Redesigning a minibinder against a DUF4160 protein

The target is a DUF4160 domain-containing protein from Campylobacterota.

Target sequence: MPEISRFYRIRITIYFDDHPPSHFHAQYAEHEALFSIKDGEMTNGNLPNTAKKLVKKWYKLQKENILNAWEHIQNDEVFEKVPPLD

Starting binder: SMTRIEFLRQLLDALEREGTIPEHLLDIFLNGGNFEPEPGERSSEAARRARIDASNDRIVDAMVGGKRAAIEAVRRVLAEVQAAVAAAANQ

Co-folded model of the target and the binder:
């Protein structure tokens, strides 16, 4: 399960062999949530409020890089890590 | 448990001195901050919660802009909370 980014103790991953619609996972402590790459909305699971806001802000900055990583991972290709929030 | 002023002071010190946020402060912040009321505070729980949420949003926005912006936002929020507590103590 490749980690594509990490910031403020939030881990972002994309699974291999995933089916549309495209999504990424965000993990913080015992929490895990899925986010749509199409619109950046949380679709499943839960995160504490501030963590969720940080993921959404990161998504807005990095949407194209996230989609590229998703496409590469689904095609079993080398992907580039997505820049974190700093 | 800590007050909001105690949290903001520790957060500011960590950002200025270390350049990073220690794990326990980051956990408090990411979970929204469940602080004890300041000594002498008379605000309702709902009003206090709303102010904490609004200032957390300001700090989150500043964090996207980098360390210097984050420090400025935390410093500004701390000053506002300290002033509000001082004003309440004069009543």
């Amino acid at each position: 399960m490749p980690e594509i980014s990490r910031f403020y103790r939030i881990r972002i991953t994309i699974y291999f062999d995933d089916h549309p619609p495209s999504h990424f996972h965000a993990q913080y402590a015992e929490h895990e949530a899925l986010f749509s790459i199409k619109d950046g909305e949380m679709t499943n699971g839960n995160l504490p409020n501030t963590a969720k806001k940080l993921v959404k802000k990161w998504y807005k900055l990095q949407k194209e890089n996230i989609l590229n990583a998703w496409e590469h991972i689904q095609n079993d290709e080398v992907f580039e890590k997505v820049p974190p929030l700093d | 448990s800590m007050t909001r002023i105690e949290f903001l002071r520790q957060l500011l010190d960590a950002l200025e001195r270390e350049g990073t946020i220690p794990e326990h402060l980051l956990d408090i912040f990411l979970n929204g901050g469940n602080f004890e009321p300041e000594p002498g505070e008379r605000s309702s729980e709902a009003a206090r919660r709303a102010r904490i949420d609004a200032s957390n949003d300001r700090i989150v926005d500043a964090m996207v802009g980098g360390k210097r912006a984050a420090i400025e936002a935390v410093r500004r929020v701390l000053a506002e909370v300290q002033a509000a507590v001082a004003a309440a103590a004069n009543q």

None of these binders has been made or tested, so every structure and binding effect described here is a computed prediction.

The first candidate makes the replacement E38D in a binder loop, where Glu38 has no lasting contact with the target. With E38D, the binder's predicted hold is essentially unchanged. Asp38 keeps the charge and finds no partner either, so the starting design remains the running best.

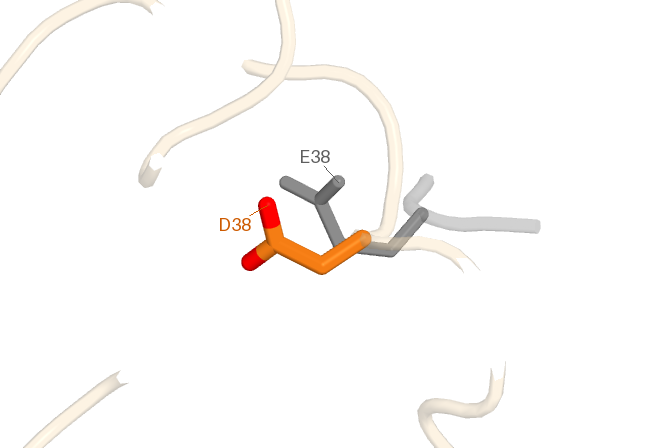
E38D, with the old side chain in gray and the new one in orange; target residues, blue in close-ups, are too distant to appear. These views use one predicted model apiece and draw its polar contacts as dashes; a bond that most other predictions lack is treated as absent in the text.

Next comes F29H in helix 2, where the binder's Phe29 rests against target Thr50 and hydrogen-bonds to it through the backbone. With F29H introduced, the predicted affinity falls. No reliable bound structure emerges, though a smaller, more polar ring may be a poor substitute for phenylalanine.

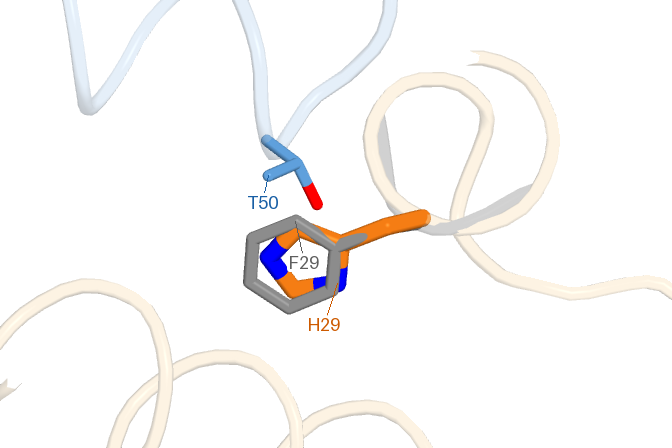
F29H beside target Thr50.

Another candidate combines L30D, G32T and M63Y. The binder's Leu30 sits against target Tyr28, Thr50 and Ala51, its Gly32 grazes target Thr50, and its Met63 meets target Tyr8. With these replacements, the computed affinity falls sharply. The binder cannot be placed with confidence. Burying a charge where leucine sat is a plausible cause, but the three effects cannot be separated.

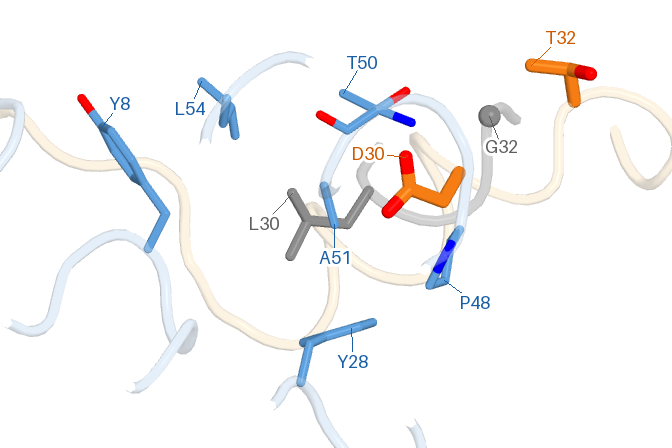
L30D and G32T overlaid on the earlier design's pose, near target Tyr28, Pro48, Thr50 and Ala51.

R17N, F29M and N56L come together. The binder's Arg17 has no steady partner, while its Phe29 leans on target Thr50 and its Asn56 just brushes that residue. With this trio, the modelled hold loosens. Met29 keeps the backbone hydrogen bond but loses the packing, which may explain the decline, since Asn17 and Leu56 touch the target as little as their predecessors.

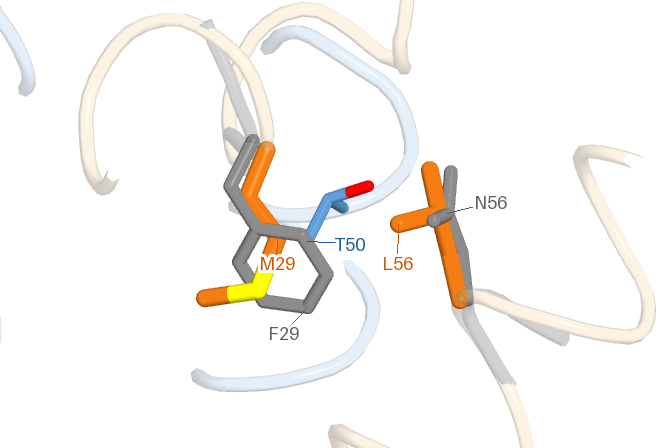
F29M and N56L around target Thr50.

The next candidate carries T20R, G32D and R68P. Of the old residues, only Gly32, in the loop after helix 2, reaches the target, lightly touching its Thr50. With these introduced, the predicted affinity rises, and all three enter the running best. Asp32 lies against target Asn49 and hydrogen-bonds to target Thr50 and to the backbone of both residues. Elsewhere, binder Leu30 reaches target Leu54, binder Asp53 forms a salt bridge with target Lys53, and binder Asn56 hydrogen-bonds to target Thr50. Aspartate is well suited to accepting backbone hydrogen bonds at the start of a helix, making it the likeliest contributor, although it is not tried alone.

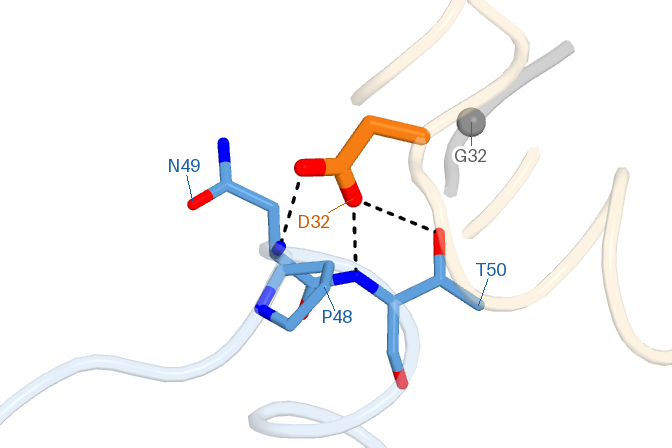
G32D with target Pro48, Asn49 and Thr50.

L30F, D32E and M63F enlarge three binder residues: the leucine against target Tyr28, Thr50, Ala51 and Leu54, the newly added aspartate, and the methionine against target Tyr8. With them, the expected affinity drops steeply. Phe30 additionally reaches target Ile10 and Pro48, and Glu32 and Phe63 keep the same partners. However, binder Asn31 loses its hydrogen bond and packing with target Tyr28, and binder Asn56 loses its bond to target Thr50. The extra bulk may push neighbouring contacts apart.

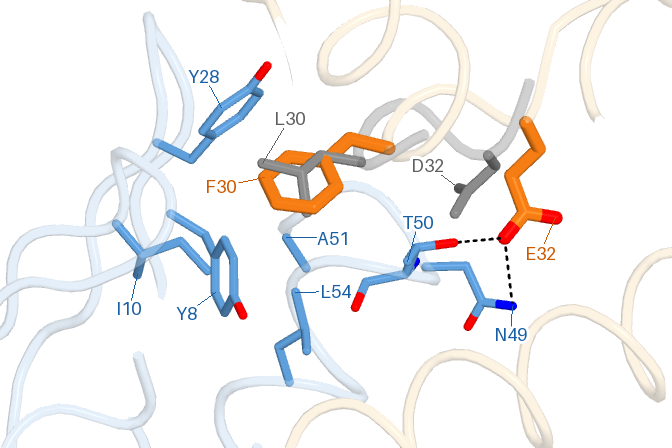
L30F and D32E among target Ile10, Tyr28, Asn49, Thr50, Ala51 and Leu54.

E23Y, L30V and D57W alter that same leucine, along with binder Glu23, which touches target Arg9, and binder Asp57, which pairs with target Lys53. With this set, the predicted hold loosens greatly, and no dependable bound arrangement is found. Removing two acids beside positive target residues could be costly, as could the shorter reach of valine.

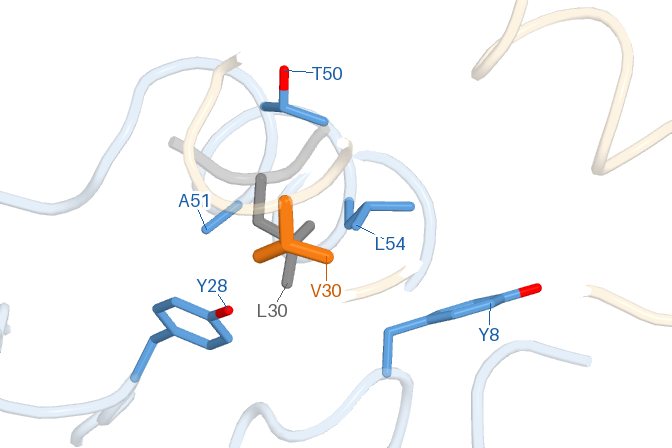
L30V facing target Tyr8, Tyr28, Thr50, Ala51 and Leu54.

N56Q, V60D and M63L all lie in the binder's helix 3. There Asn56 hydrogen-bonds to target Thr50, Val60 nestles among target Lys53, Leu54 and Lys57, and Met63 meets target Tyr8. With the three introduced, the computed affinity falls a long way. The new contacts are too uncertain to describe. Despite the nearby lysines, position 60 may face mostly leucine and the hydrocarbon stems of those lysines, an awkward setting for aspartate.

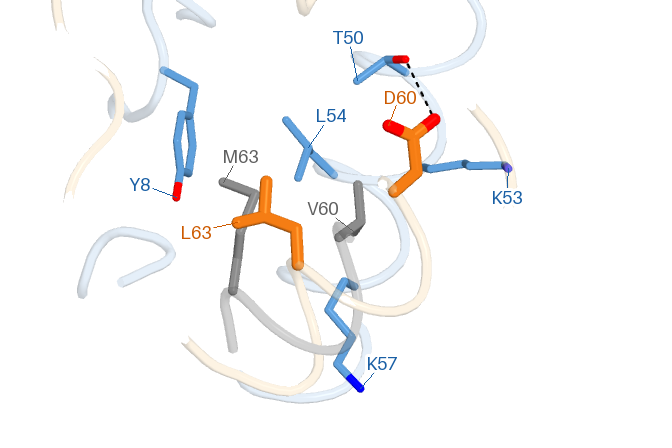
V60D and M63L near target Tyr8, Lys53, Leu54 and Lys57.

D32N arrives with E36P and A84E. The binder's Asp32 bonds to target Asn49 and Thr50, whereas its Glu36 and Ala84 have no stable target contacts. With these replacements, the predicted affinity falls. Asn32 still bonds to target Thr50 but lets go of target Asn49, and binder Leu30 slips off target Leu54. An amide may be unable to match the carboxylate's two accepting oxygens, though the other replacements could also matter.

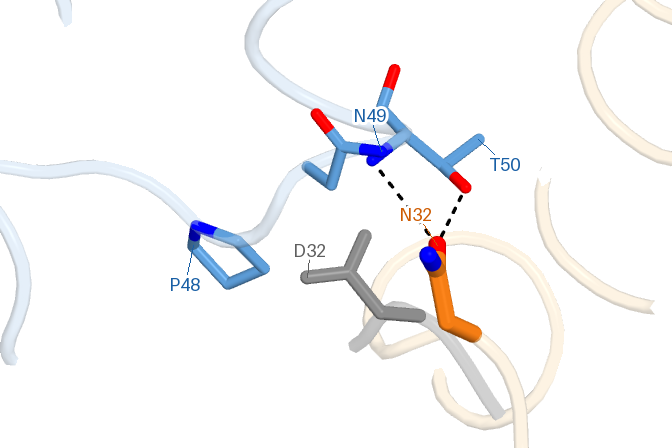
D32N next to target Pro48, Asn49 and Thr50.

A70L changes an alanine in the binder's helix 4 that has no regular contact with the target. With A70L, the modelled hold tightens, and this candidate becomes the running best. Leu70 also stays off the interface. Binder Val64 gains contact with target Leu85, while binder Leu30 loses its packing with target Thr50 and Leu54, and binder Asn31 its packing with target Tyr28. The helices may settle differently, but the contacts do not clearly explain the gain.

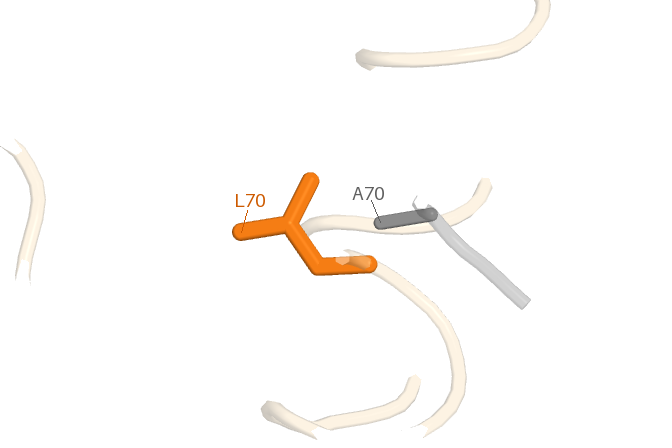
A70L, with no target residue close enough to draw.

F7W, N56L and P68E follow. The binder's Phe7 and Pro68 lack steady target partners, and its Asn56 now only skims target Thr50. With these introduced, the predicted affinity rises, and all three pass into the running best. The new side chains engage the target no more than the old ones, although binder Asp32 now also rests on target Pro48. The benefit may be indirect. N56L also appeared in an earlier losing candidate, so its own effect is unknown.

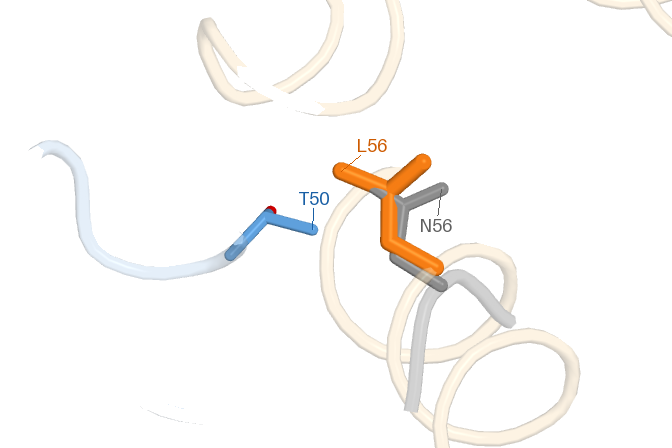
N56L beside target Thr50.

V60A, D61E and V64I return to helix 3. Binder Val60 touches target Leu54 and Lys57, binder Asp61 forms a salt bridge with that lysine, and binder Val64 touches target Lys57, Leu61 and Leu85. With this combination, the expected affinity falls. Glu61 preserves the salt bridge, but Ala60 hardly reaches its partners and Ile64 keeps only the lysine. Lost hydrophobic contact is the likely cost.

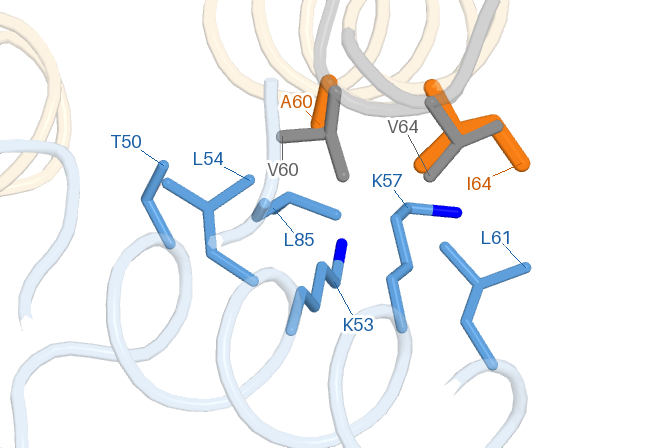
V60A and V64I opposite target Leu54, Lys57, Leu61 and Leu85.

I21V trims one carbon from a binder loop residue that only grazes target Tyr8. With I21V, the predicted hold loosens markedly. Val21 has no lasting target contact, binder Leu30 trades target Ala51 for Thr50, and binder Met63 gains a backbone hydrogen bond to target Tyr8. These shifts hardly account for so large a loss; perhaps Ile21 supports the binder's own fold.

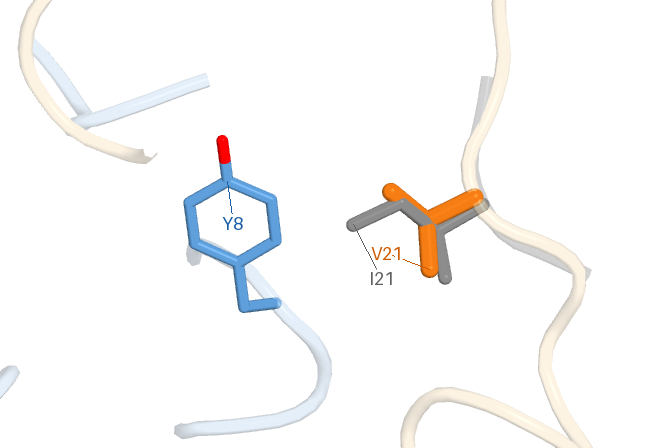
I21V near target Tyr8.

L26S replaces a helix 2 leucine that lies against target Tyr8 and Arg9. With L26S introduced, the computed affinity plunges. No trustworthy bound pose remains. Serine is probably too short and polar to cover the tyrosine ring and the arginine's stem.

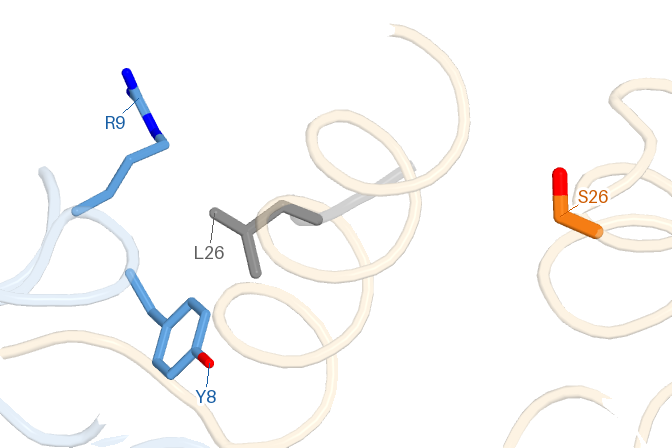
L26S overlaid on the earlier design's pose, with target Tyr8 and Arg9.

F29H is now tried on the current running best, whose Phe29 still has its packing and backbone bond with target Thr50. With F29H, the predicted affinity falls sharply. His29 retains both interactions, so the contacts leave the loss unexplained. The ring's polarity may be responsible.

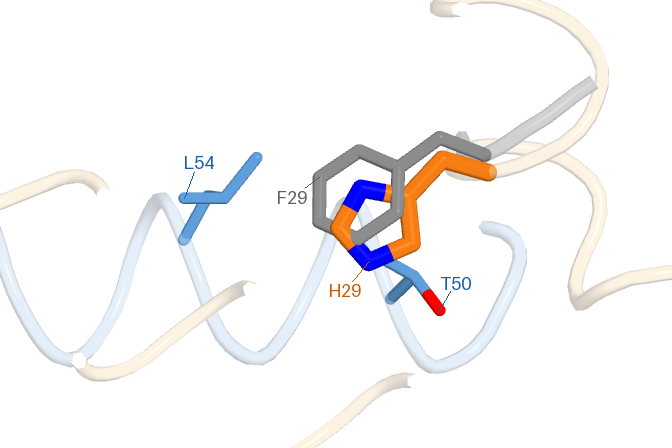
F29H with target Thr50 and Leu54.

F29I puts a branched hydrocarbon in place of the same ring beside target Thr50. With F29I, the modelled hold loosens greatly. Ile29 also keeps both interactions, which suggests that being hydrophobic and touching the threonine is not enough.

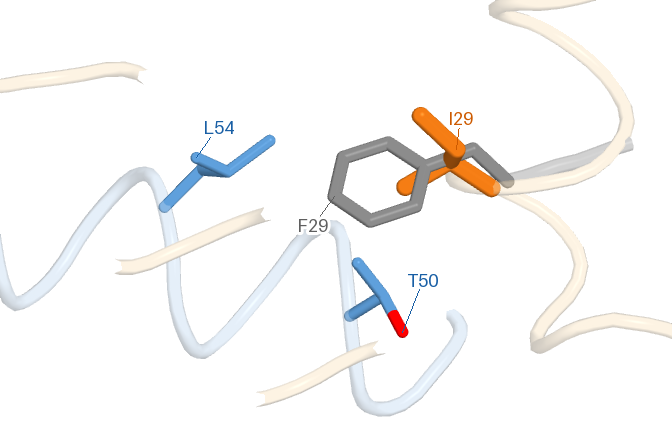
F29I with target Thr50 and Leu54.

F29L offers leucine in place of the phenylalanine against target Thr50. With F29L introduced, the predicted affinity falls, though less than with isoleucine. Both interactions again survive. Taken together, the replacements here suggest that phenylalanine's large, flat, nonpolar ring provides a fit the others lack, possibly within the binder itself.

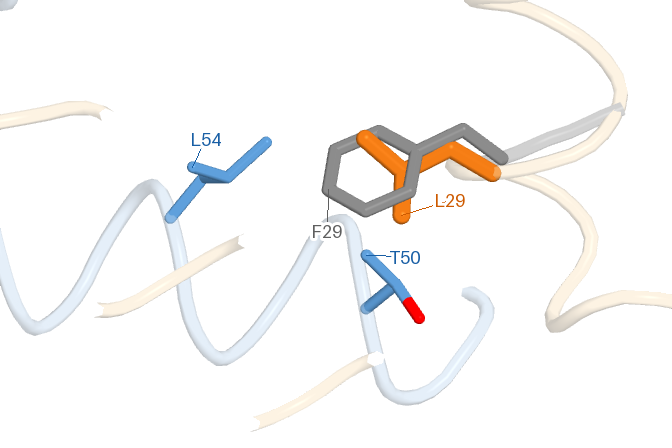
F29L with target Thr50 and Leu54.

The best design overall is the candidate that adds F7W, N56L and P68E. It differs from the start by F7W, T20R, G32D, N56L, R68E and A70L, and is predicted to bind far better, with a confidently modelled interface.

Final binder: SMTRIEWLRQLLDALEREGRIPEHLLDIFLNDGNFEPEPGERSSEAARRARIDASLDRIVDAMVGGKEALIEAVRRVLAEVQAAVAAAANQ

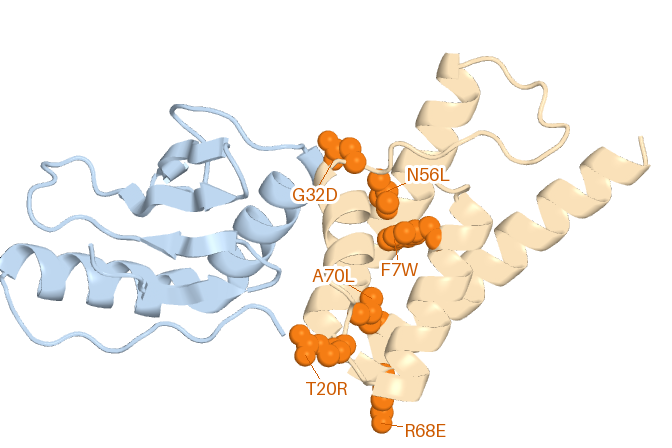
The final complex, with the target in pale blue, the binder in pale orange and side chains that differ from the start as orange spheres.

Against this target, the predictions favor two binder helices with closely fitted nonpolar side chains. Helix 2 supplies Leu26 for target Tyr8 and Arg9, Phe29 for target Thr50, and Leu30 for target Tyr28 and Ala51. Helix 3 spreads Val60, Met63 and Val64 across target Tyr8, Leu54, Lys57, Leu61 and Leu85.

Around these, the favored design is polar. Binder Glu23 and Asp27 pair with target Arg9, binder Asp57 with target Lys53, and binder Asp61 with target Lys57, while binder Asn31 hydrogen-bonds to target Tyr28. A short acid at binder position 32 appears best suited to the backbone of target Asn49 and Thr50.

The predictions most directly support keeping the binder's Ile21, Leu26 and Phe29 and adding Leu70, since each is examined alone. Combined replacements suggest avoiding charge at binder positions 30 and 60, resizing the side chains at 30, 60, 63 and 64, or removing acids that face the target's positive residues. Positions off the interface also deserve attention, and added contacts do not always bring stronger predicted binding.